# Design review: a minibinder against a bacterial plasmid stabilization protein

The starting design was an 88-residue helical minibinder directed at a bacterial plasmid stabilization protein. All structures and shifts in binding described here were computed, not measured.

Target sequence: MKVIFTPLAERQIGDLHRYITEASGFETGADRYIVRIVEYCLGLELFPERGRLRDDLLPGLRTIGFERRVTIAYLVMNDTLLIEGIYYGGQDIDGAYSD

Starting binder sequence: GVKIKSIEHMLEILEELEELLLEKFEEYVKDGGGEKEFNEYYEDMKEALAYAEKNIKKATKKQLDRFDDVFERLMDIVFDFYDAVANN

The predicted pose of the binder on its target:
């Protein structure tokens, strides 16, 4: 199984990296945090069905938390786990799918 | 700010700041107080992180793991607080 990030998820990762760097003044810390998120996403292929089904947002969508503030939204297809989006803190995932 | 003497000292400062920031955030949520002190501790946090930027390559693996944990928690608190301020 392979893990693929959508263009939206890639942009959200970049935005999070910048947001953490600007808030902390510590780019190396932001780098390390982003690496941990990406590694977690890649590891989802080992147990793809562990995330909560959110068919109410998008058919087949699953969400799972990384630590306290990151929510990962993903789809499990035949041979692909697709990272749909990465949401941080107060970002409203419900609003992201209802607009 | 505080003169930081080592990576171990930096980690101790960051862990203490976590408690102080959380205390002032809780005060803010309760009655709107504590923002001035939160901002002061936030500046202290950024000073400690400036030390980290210069010195973190010298950290042991255990110190790096400890740092990653406290950094994540500090960022959570900071972002939660300023989200609360912005929505107020």
């Amino acid at each position: 199984m392979k893990v693929i990030f959508t263009p939206l998820a890639e942009r959200q990762i970049g935005d999070l990296h910048r947001y953490i760097t600007e808030a902390s003044g510590f780019e190396t810390g932001a780098d390390r945090y982003i690496v941990r998120i990406v590694e977690y996403c890649l590891g989802l292929e080992l147990f793809p069905e562990r995330g909560r089904l959110r068919d109410d947002l998008l058919p087949g969508l699953r969400t799972i938390g990384f630590e306290r503030r990151v929510t990962i939204a993903y789809l499990v297809m035949n041979d692909t786990l697709l990272i749909e989006g990465i949401y941080y803190g107060g970002q409203d995932i419900d609003g992201a799918y209802s607009d | 700010g505080v003169k930081i003497k080592s990576i171990e000292h930096m980690l101790e400062i960051l862990e203490e700041l976590e408690e102080l920031l959380l205390e002032k955030f809780e005060e803010y949520v309760k009655d709107g107080g504590g923002e001035k002190e939160f901002n002061e501790y936030y500046e202290d946090m950024k000073e400690a992180l400036a030390y980290a930027e210069k010195n973190i390559k010298k950290a042991t693996k255990k110190q790096l793991d400890r740092f990653d944990d406290v950094f994540e928690r500090l960022m959570d608190i900071v972002f939660d607080f300023y989200d609360a301020v912005a929505n107020n």

The binder met the target with its second and third helices. Binder Leu49, Ala52, Glu53, Phe67 and Phe71 gathered around target Phe26, a loop residue, while binder Phe71, Met75 and Phe79 lay along the target helix spanning Tyr19 to Ser24. Helix 3 also presented an acidic edge: binder Asp68 paired with target Arg32, binder Glu72 lay against target Tyr33 and Glu67, and binder Asp76, Asp80 and Asp83 engaged the target loop bearing Arg68 and Arg69.

Each trial changed the best binder so far, called the reference, and was compared with it.

## Helix 3 and its acidic edge

In trial 1, the p.Lys46Glu, p.Phe79Leu and p.Asp83Glu variant, predicted recognition of the target was poorer. Binder Phe79 had touched target Tyr19, Ile20, Ala23 and Tyr88, and binder Asp83 had paired with target Arg69. The variant could not be placed reliably, so the cause stayed open, and the starting design remained the reference.

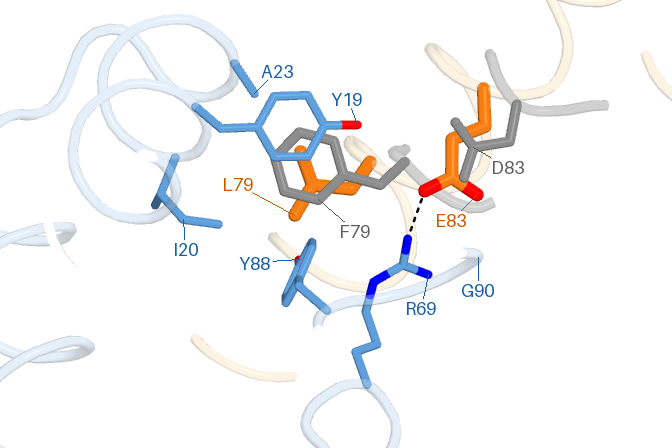
The p.Phe79Leu and p.Asp83Glu changes near target Tyr19, Arg69 and Tyr88, with old side chains gray, new ones orange and target residues blue. The close-ups each come from a single predicted structure, whose polar contacts are dashed; only those that persist from model to model count as bonds in the text.

In trial 2, the p.Glu72Ile variant's modelled grip was far tighter than before. The glutamate had held a negative charge close to target Glu67. Isoleucine kept contact with target Tyr33 and Glu67 and also reached target Arg36 and Phe66, while binder Asp69 gained a salt bridge to that arginine. Exchanging charge repulsion for nonpolar packing probably explained the gain. This variant became the reference.

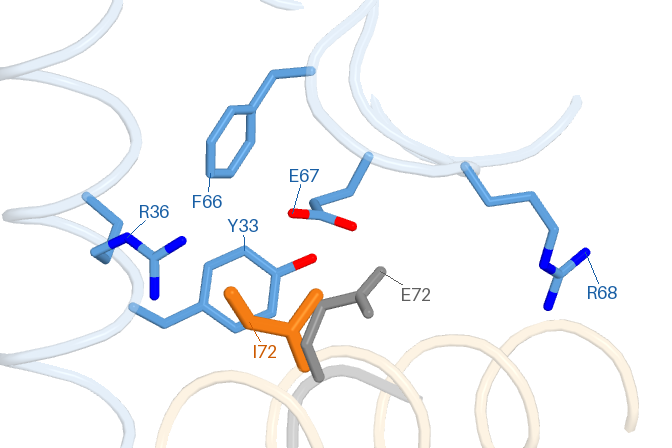
The p.Glu72Ile change among target Tyr33, Arg36, Phe66 and Glu67.

Trial 3 combined p.Lys46Arg, p.Glu53Leu and p.Asp80Ser, and computed affinity sank far below the reference. Binder Lys46 had only grazed the target, but binder Glu53 had rested on target Phe26, and binder Asp80 had bridged to target Arg68 and Arg69. Serine cannot form those salt bridges, which may have mattered, though no dependable structure emerged to show it. The changes were dropped.

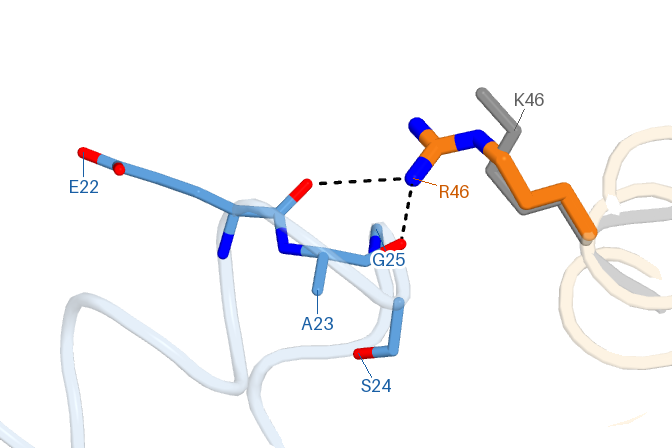
The p.Lys46Arg change beside target Glu22, Ala23, Ser24 and Gly25.

With p.Leu49Ile, p.Asp68Ile and p.Asp76Leu in trial 4, predicted binding weakened sharply, and the reference stood. Binder Asp68 had formed a salt bridge with target Arg32, and binder Asp76 a hydrogen bond with target Tyr33. Nonpolar replacements could supply neither. The variant's placement was uncertain, however, and reshaping binder Leu49 beside target Phe26 could also have contributed.

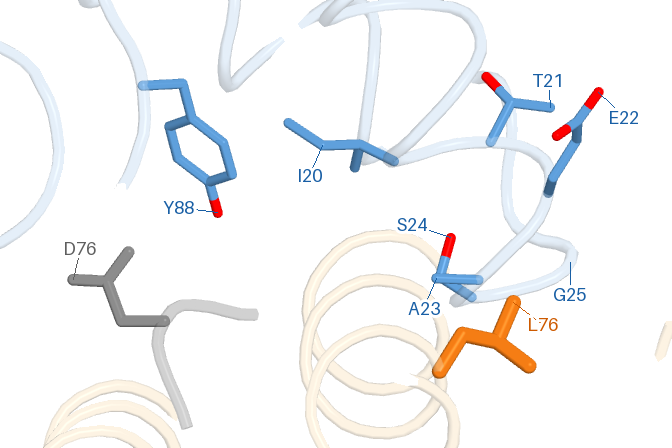
The p.Asp76Leu change, with the variant overlaid on the earlier design's pose, and target Ile20 through Gly25 and Tyr88 drawn.

Trial 5 applied p.Lys46Glu, p.Phe79Leu and p.Asp83Glu to the current reference, and according to the model this likely diminished binding greatly. Binder Leu79 lost the phenylalanine's contacts with target Ile20 and Arg69. Binder Glu83 kept the bridge to target Arg69 and added a hydrogen bond to the backbone of target Gly90, while binder position 46 stayed marginal. No single change could be blamed, and none was kept.

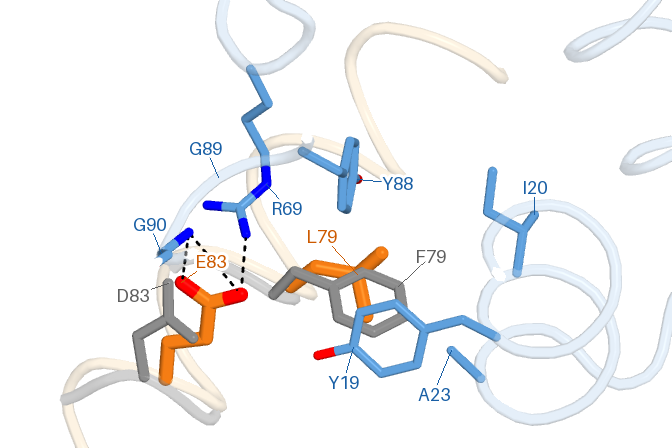
The p.Phe79Leu and p.Asp83Glu changes near target Ile20, Arg69, Tyr88 and Gly90.

## Around target Ile20, Ala23 and Phe26

In trial 6, the p.Phe71Leu variant, computed recognition was far poorer. The binder's phenyl ring had spanned target Ile20, Ser24, Gly29 and Tyr33, and with leucine no convincing arrangement was found. A broad, flat ring probably covered this surface in a way the smaller, branched side chain could not. Phenylalanine was retained.

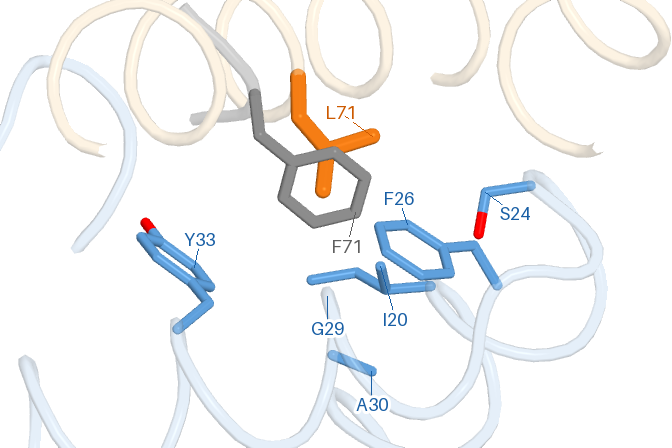
The p.Phe71Leu change among target Ile20, Ser24, Phe26, Gly29 and Tyr33.

In trial 7, the p.Tyr82Leu variant's predicted grip was about as tight as before. The tyrosine had merely brushed target Ala23, and leucine made no lasting contact, so there was apparently little to lose. The reference was unchanged.

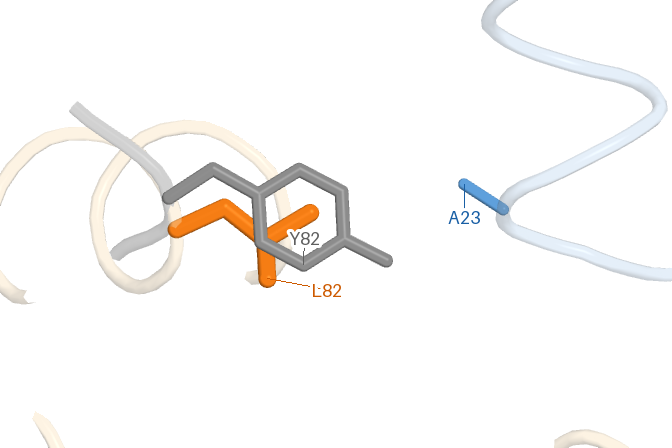
The p.Tyr82Leu change beside target Ala23.

Trial 8 introduced p.Ala52Leu, and expected affinity rose above the reference. Both side chains touched target Phe26, but leucine may have covered more of the ring in this setting. Farther away, binder Asp76 gained a hydrogen bond to target Tyr88. The change was carried forward.

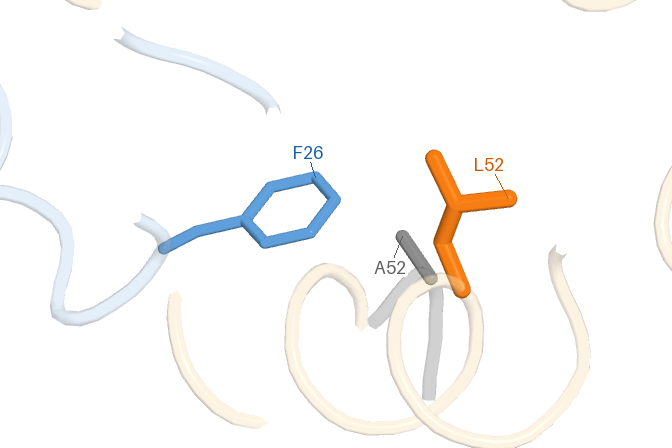
The p.Ala52Leu change beside target Phe26.

## The two ends of helix 3

With p.Asp65Phe, p.Asp68Glu and p.Asp83Gly in trial 9, modelled binding weakened greatly. Binder Asp65 had been peripheral, whereas binder Asp68 and Asp83 had paired with target Arg32 and Arg69, respectively. Glycine removed a charge and may have loosened the helix, but without a trustworthy complex this remained conjecture. The set was discarded.

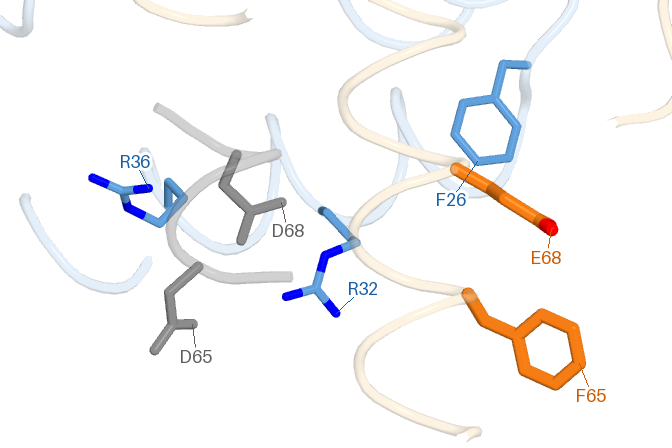
The p.Asp68Glu and p.Asp65Phe changes, with the variant overlaid on the earlier design's pose, and target Phe26, Arg32 and Arg36 drawn.

According to the model, p.Phe79Val, p.Asp80Glu and p.Asp83Gln in trial 10 likely diminished binding by a wide margin. Binder Val79 reached only target Tyr19 and Tyr88. Binder Glu80 paired with target Arg69 but not Arg68, and binder Gln83 offered target Arg69 a hydrogen bond in place of a salt bridge. Thinner packing and weaker charge pairing may have acted together. The reference stood.

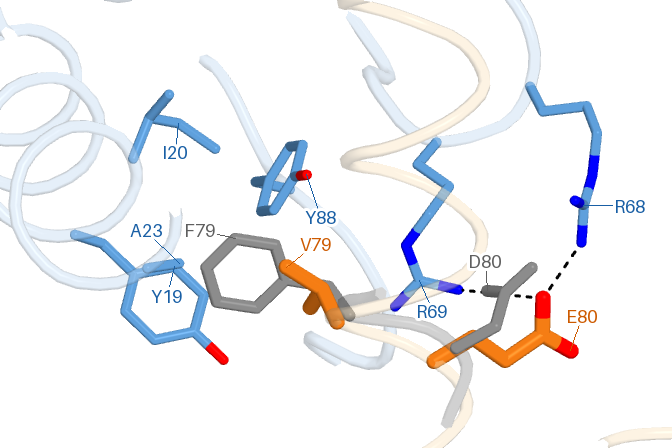
The p.Phe79Val and p.Asp80Glu changes near target Tyr19, Arg68, Arg69 and Tyr88.

In trial 11, the p.Phe67Leu, p.Phe79Gly and p.Tyr82Arg variant, predicted recognition was better. Binder Leu67 still met target Phe26, while binder Gly79 gave up nearly all the ring's packing. Binder Arg82 formed a salt bridge with target Glu22 and lay against target Ala23, and binder Glu53 gained hydrogen bonds to target Glu27 and Thr28. These polar contacts may have outweighed the lost packing, although no change was tested alone. All three entered the reference.

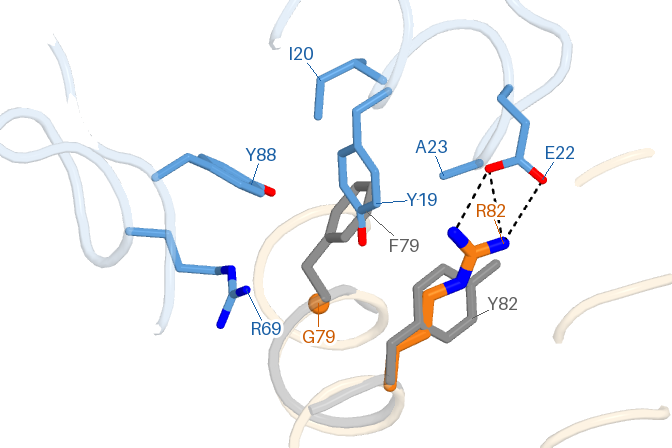
The p.Phe79Gly and p.Tyr82Arg changes near target Tyr19, Glu22, Ala23 and Arg69.

## The centre of the interface

In trial 12, the p.Leu49Phe, p.Ile72Glu and p.Arg82Tyr variant's computed grip was looser than before. Binder Phe49 kept the leucine's partners. Binder Glu72 gained a salt bridge to target Arg36 but again sat near the like charge of target Glu67, and binder Tyr82 lost the pairing with target Glu22. Either reversion could have accounted for the decline, and nothing was kept.

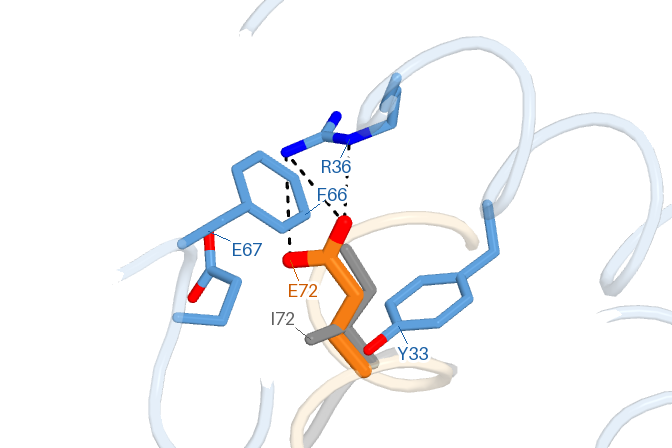
The p.Ile72Glu change among target Tyr33, Arg36, Phe66 and Glu67.

Trial 13 combined p.Glu53Arg, p.Asp68Glu and p.Ile72Leu, and predicted affinity fell far below the reference, which stayed in place. Binder Arg53 lacked the hydrogen bonds to target Glu27 and Thr28, binder Leu72 no longer reached target Glu67, and binder Asp76 lost its salt bridge to target Arg68. Binder Glu68 paired with both target Arg32 and Arg36, apparently without making up the difference.

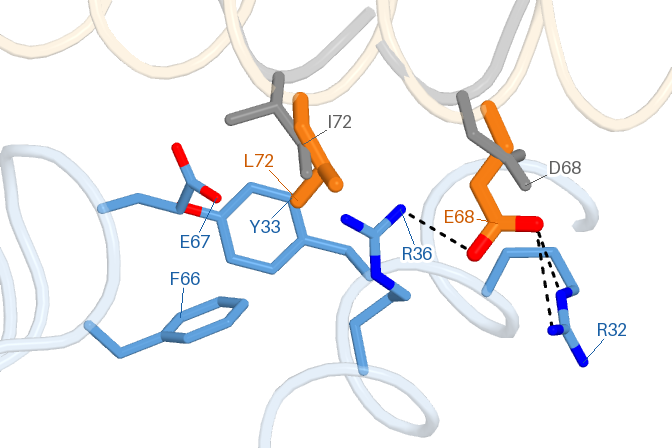
The p.Ile72Leu and p.Asp68Glu changes near target Arg32, Tyr33, Arg36 and Glu67.

With p.Phe71Val, p.Met75Arg and p.Asp76Asn in trial 14, expected binding weakened severely. Binder Val71 touched only target Phe26. Binder Arg75 bonded to the backbone of target Gly29 but brought a charge against nonpolar target Ile20, and binder Asn76 could not form the salt bridge to target Arg68. The loss of the ring echoed trial 6, though any of the changes may have contributed. All were dropped.

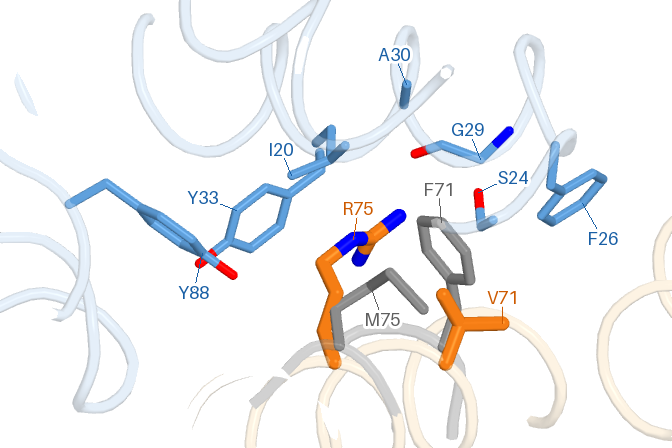
The p.Met75Arg and p.Phe71Val changes among target Ile20, Ser24, Phe26 and Gly29.

## The scaffold and the interface rim

According to the model, p.Phe25Tyr in trial 15 likely had little or no effect on binding. Neither ring at this position in binder helix 1 made sustained contact with the target, and the change was not adopted.

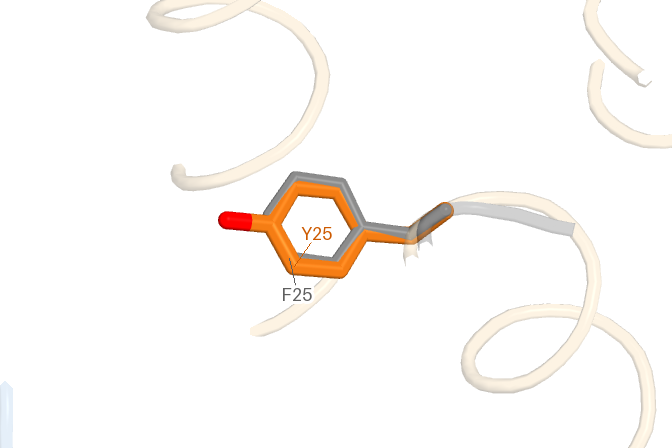
The p.Phe25Tyr change, with no target residue near enough to draw.

In trial 16, the p.Ile4Val variant, predicted recognition was intact, about level with the reference. This binder loop position lay away from the target with either side chain, and isoleucine stayed.

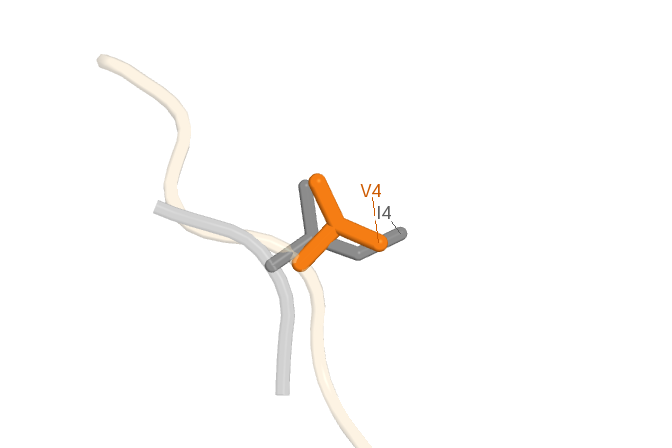
The p.Ile4Val change, with no target residue close enough to appear.

In trial 17, the p.Lys46Leu, p.Leu52Ala and p.Asp80Glu variant's modelled grip was tighter than before. Binder Leu46 rested on target Ser24, as the lysine had. Binder Leu52 had by then only skimmed target Phe26, whereas alanine sat against it, and binder Ile56 gained contact with target Thr28. Binder Glu80 lay along target Arg69 and paired with it, but the salt bridges to target Arg68 disappeared. These mixed shifts did not clearly explain the gain. The set was kept.

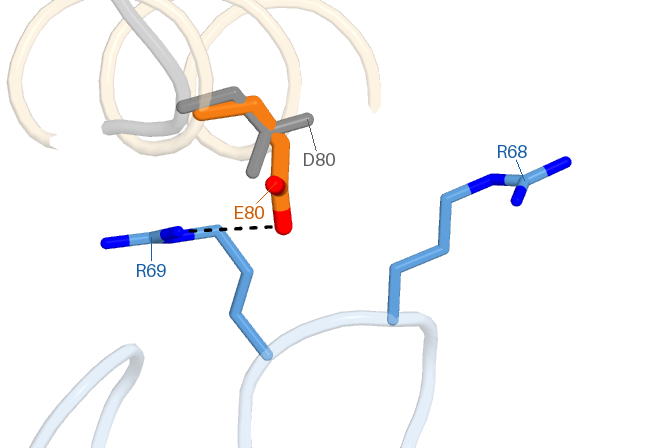
The p.Asp80Glu change beside target Arg68 and Arg69.

## The whole interface

The trial 17 variant was the best overall and was predicted to bind far better than the start. It carried p.Lys46Leu, p.Phe67Leu, p.Glu72Ile, p.Phe79Gly, p.Asp80Glu and p.Tyr82Arg, and its interface was modelled with confidence.

Final binder sequence: GVKIKSIEHMLEILEELEELLLEKFEEYVKDGGGEKEFNEYYEDMLEALAYAEKNIKKATKKQLDRLDDVFIRLMDIVGEFRDAVANN

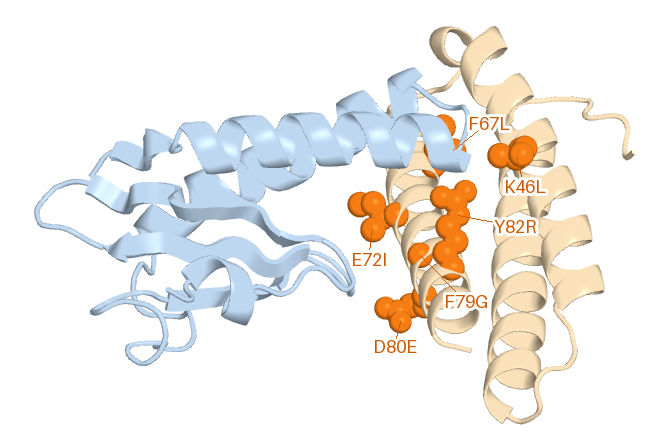
The final complex, with the target pale blue, the binder pale orange and side chains that differ from the start as orange spheres.

The predictions favored a nonpolar centre on binder helix 3. The firmest evidence, from single changes, supported phenylalanine at binder position 71, over target Ile20, Ser24 and Gly29, and isoleucine at binder position 72, against target Tyr33, Arg36 and Glu67. Binder Met75 extended that surface, and binder Leu49, Ala52, Ile56 and Leu67 surrounded target Phe26. The preferred size at binder position 52 seemed to depend on the accompanying changes.

Around this centre, the favored designs matched the target's polar groups, though the evidence was less direct. Binder Asp68 and Asp69 faced target Arg32 and Arg36, binder Asp76, Glu80 and Asp83 faced the target loop around Arg69, binder Arg82 met target Glu22, and binder Glu53 bonded to target Glu27 and Thr28. Binder Phe79 was dispensable in the company of Leu67 and Arg82.

The predictions argued most clearly against shrinking binder Phe71 or placing an acid at binder position 72, beside target Glu67. More tentatively, they disfavored a charge at binder position 75 and the removal of the acids at binder positions 53, 68, 76, 80 and 83.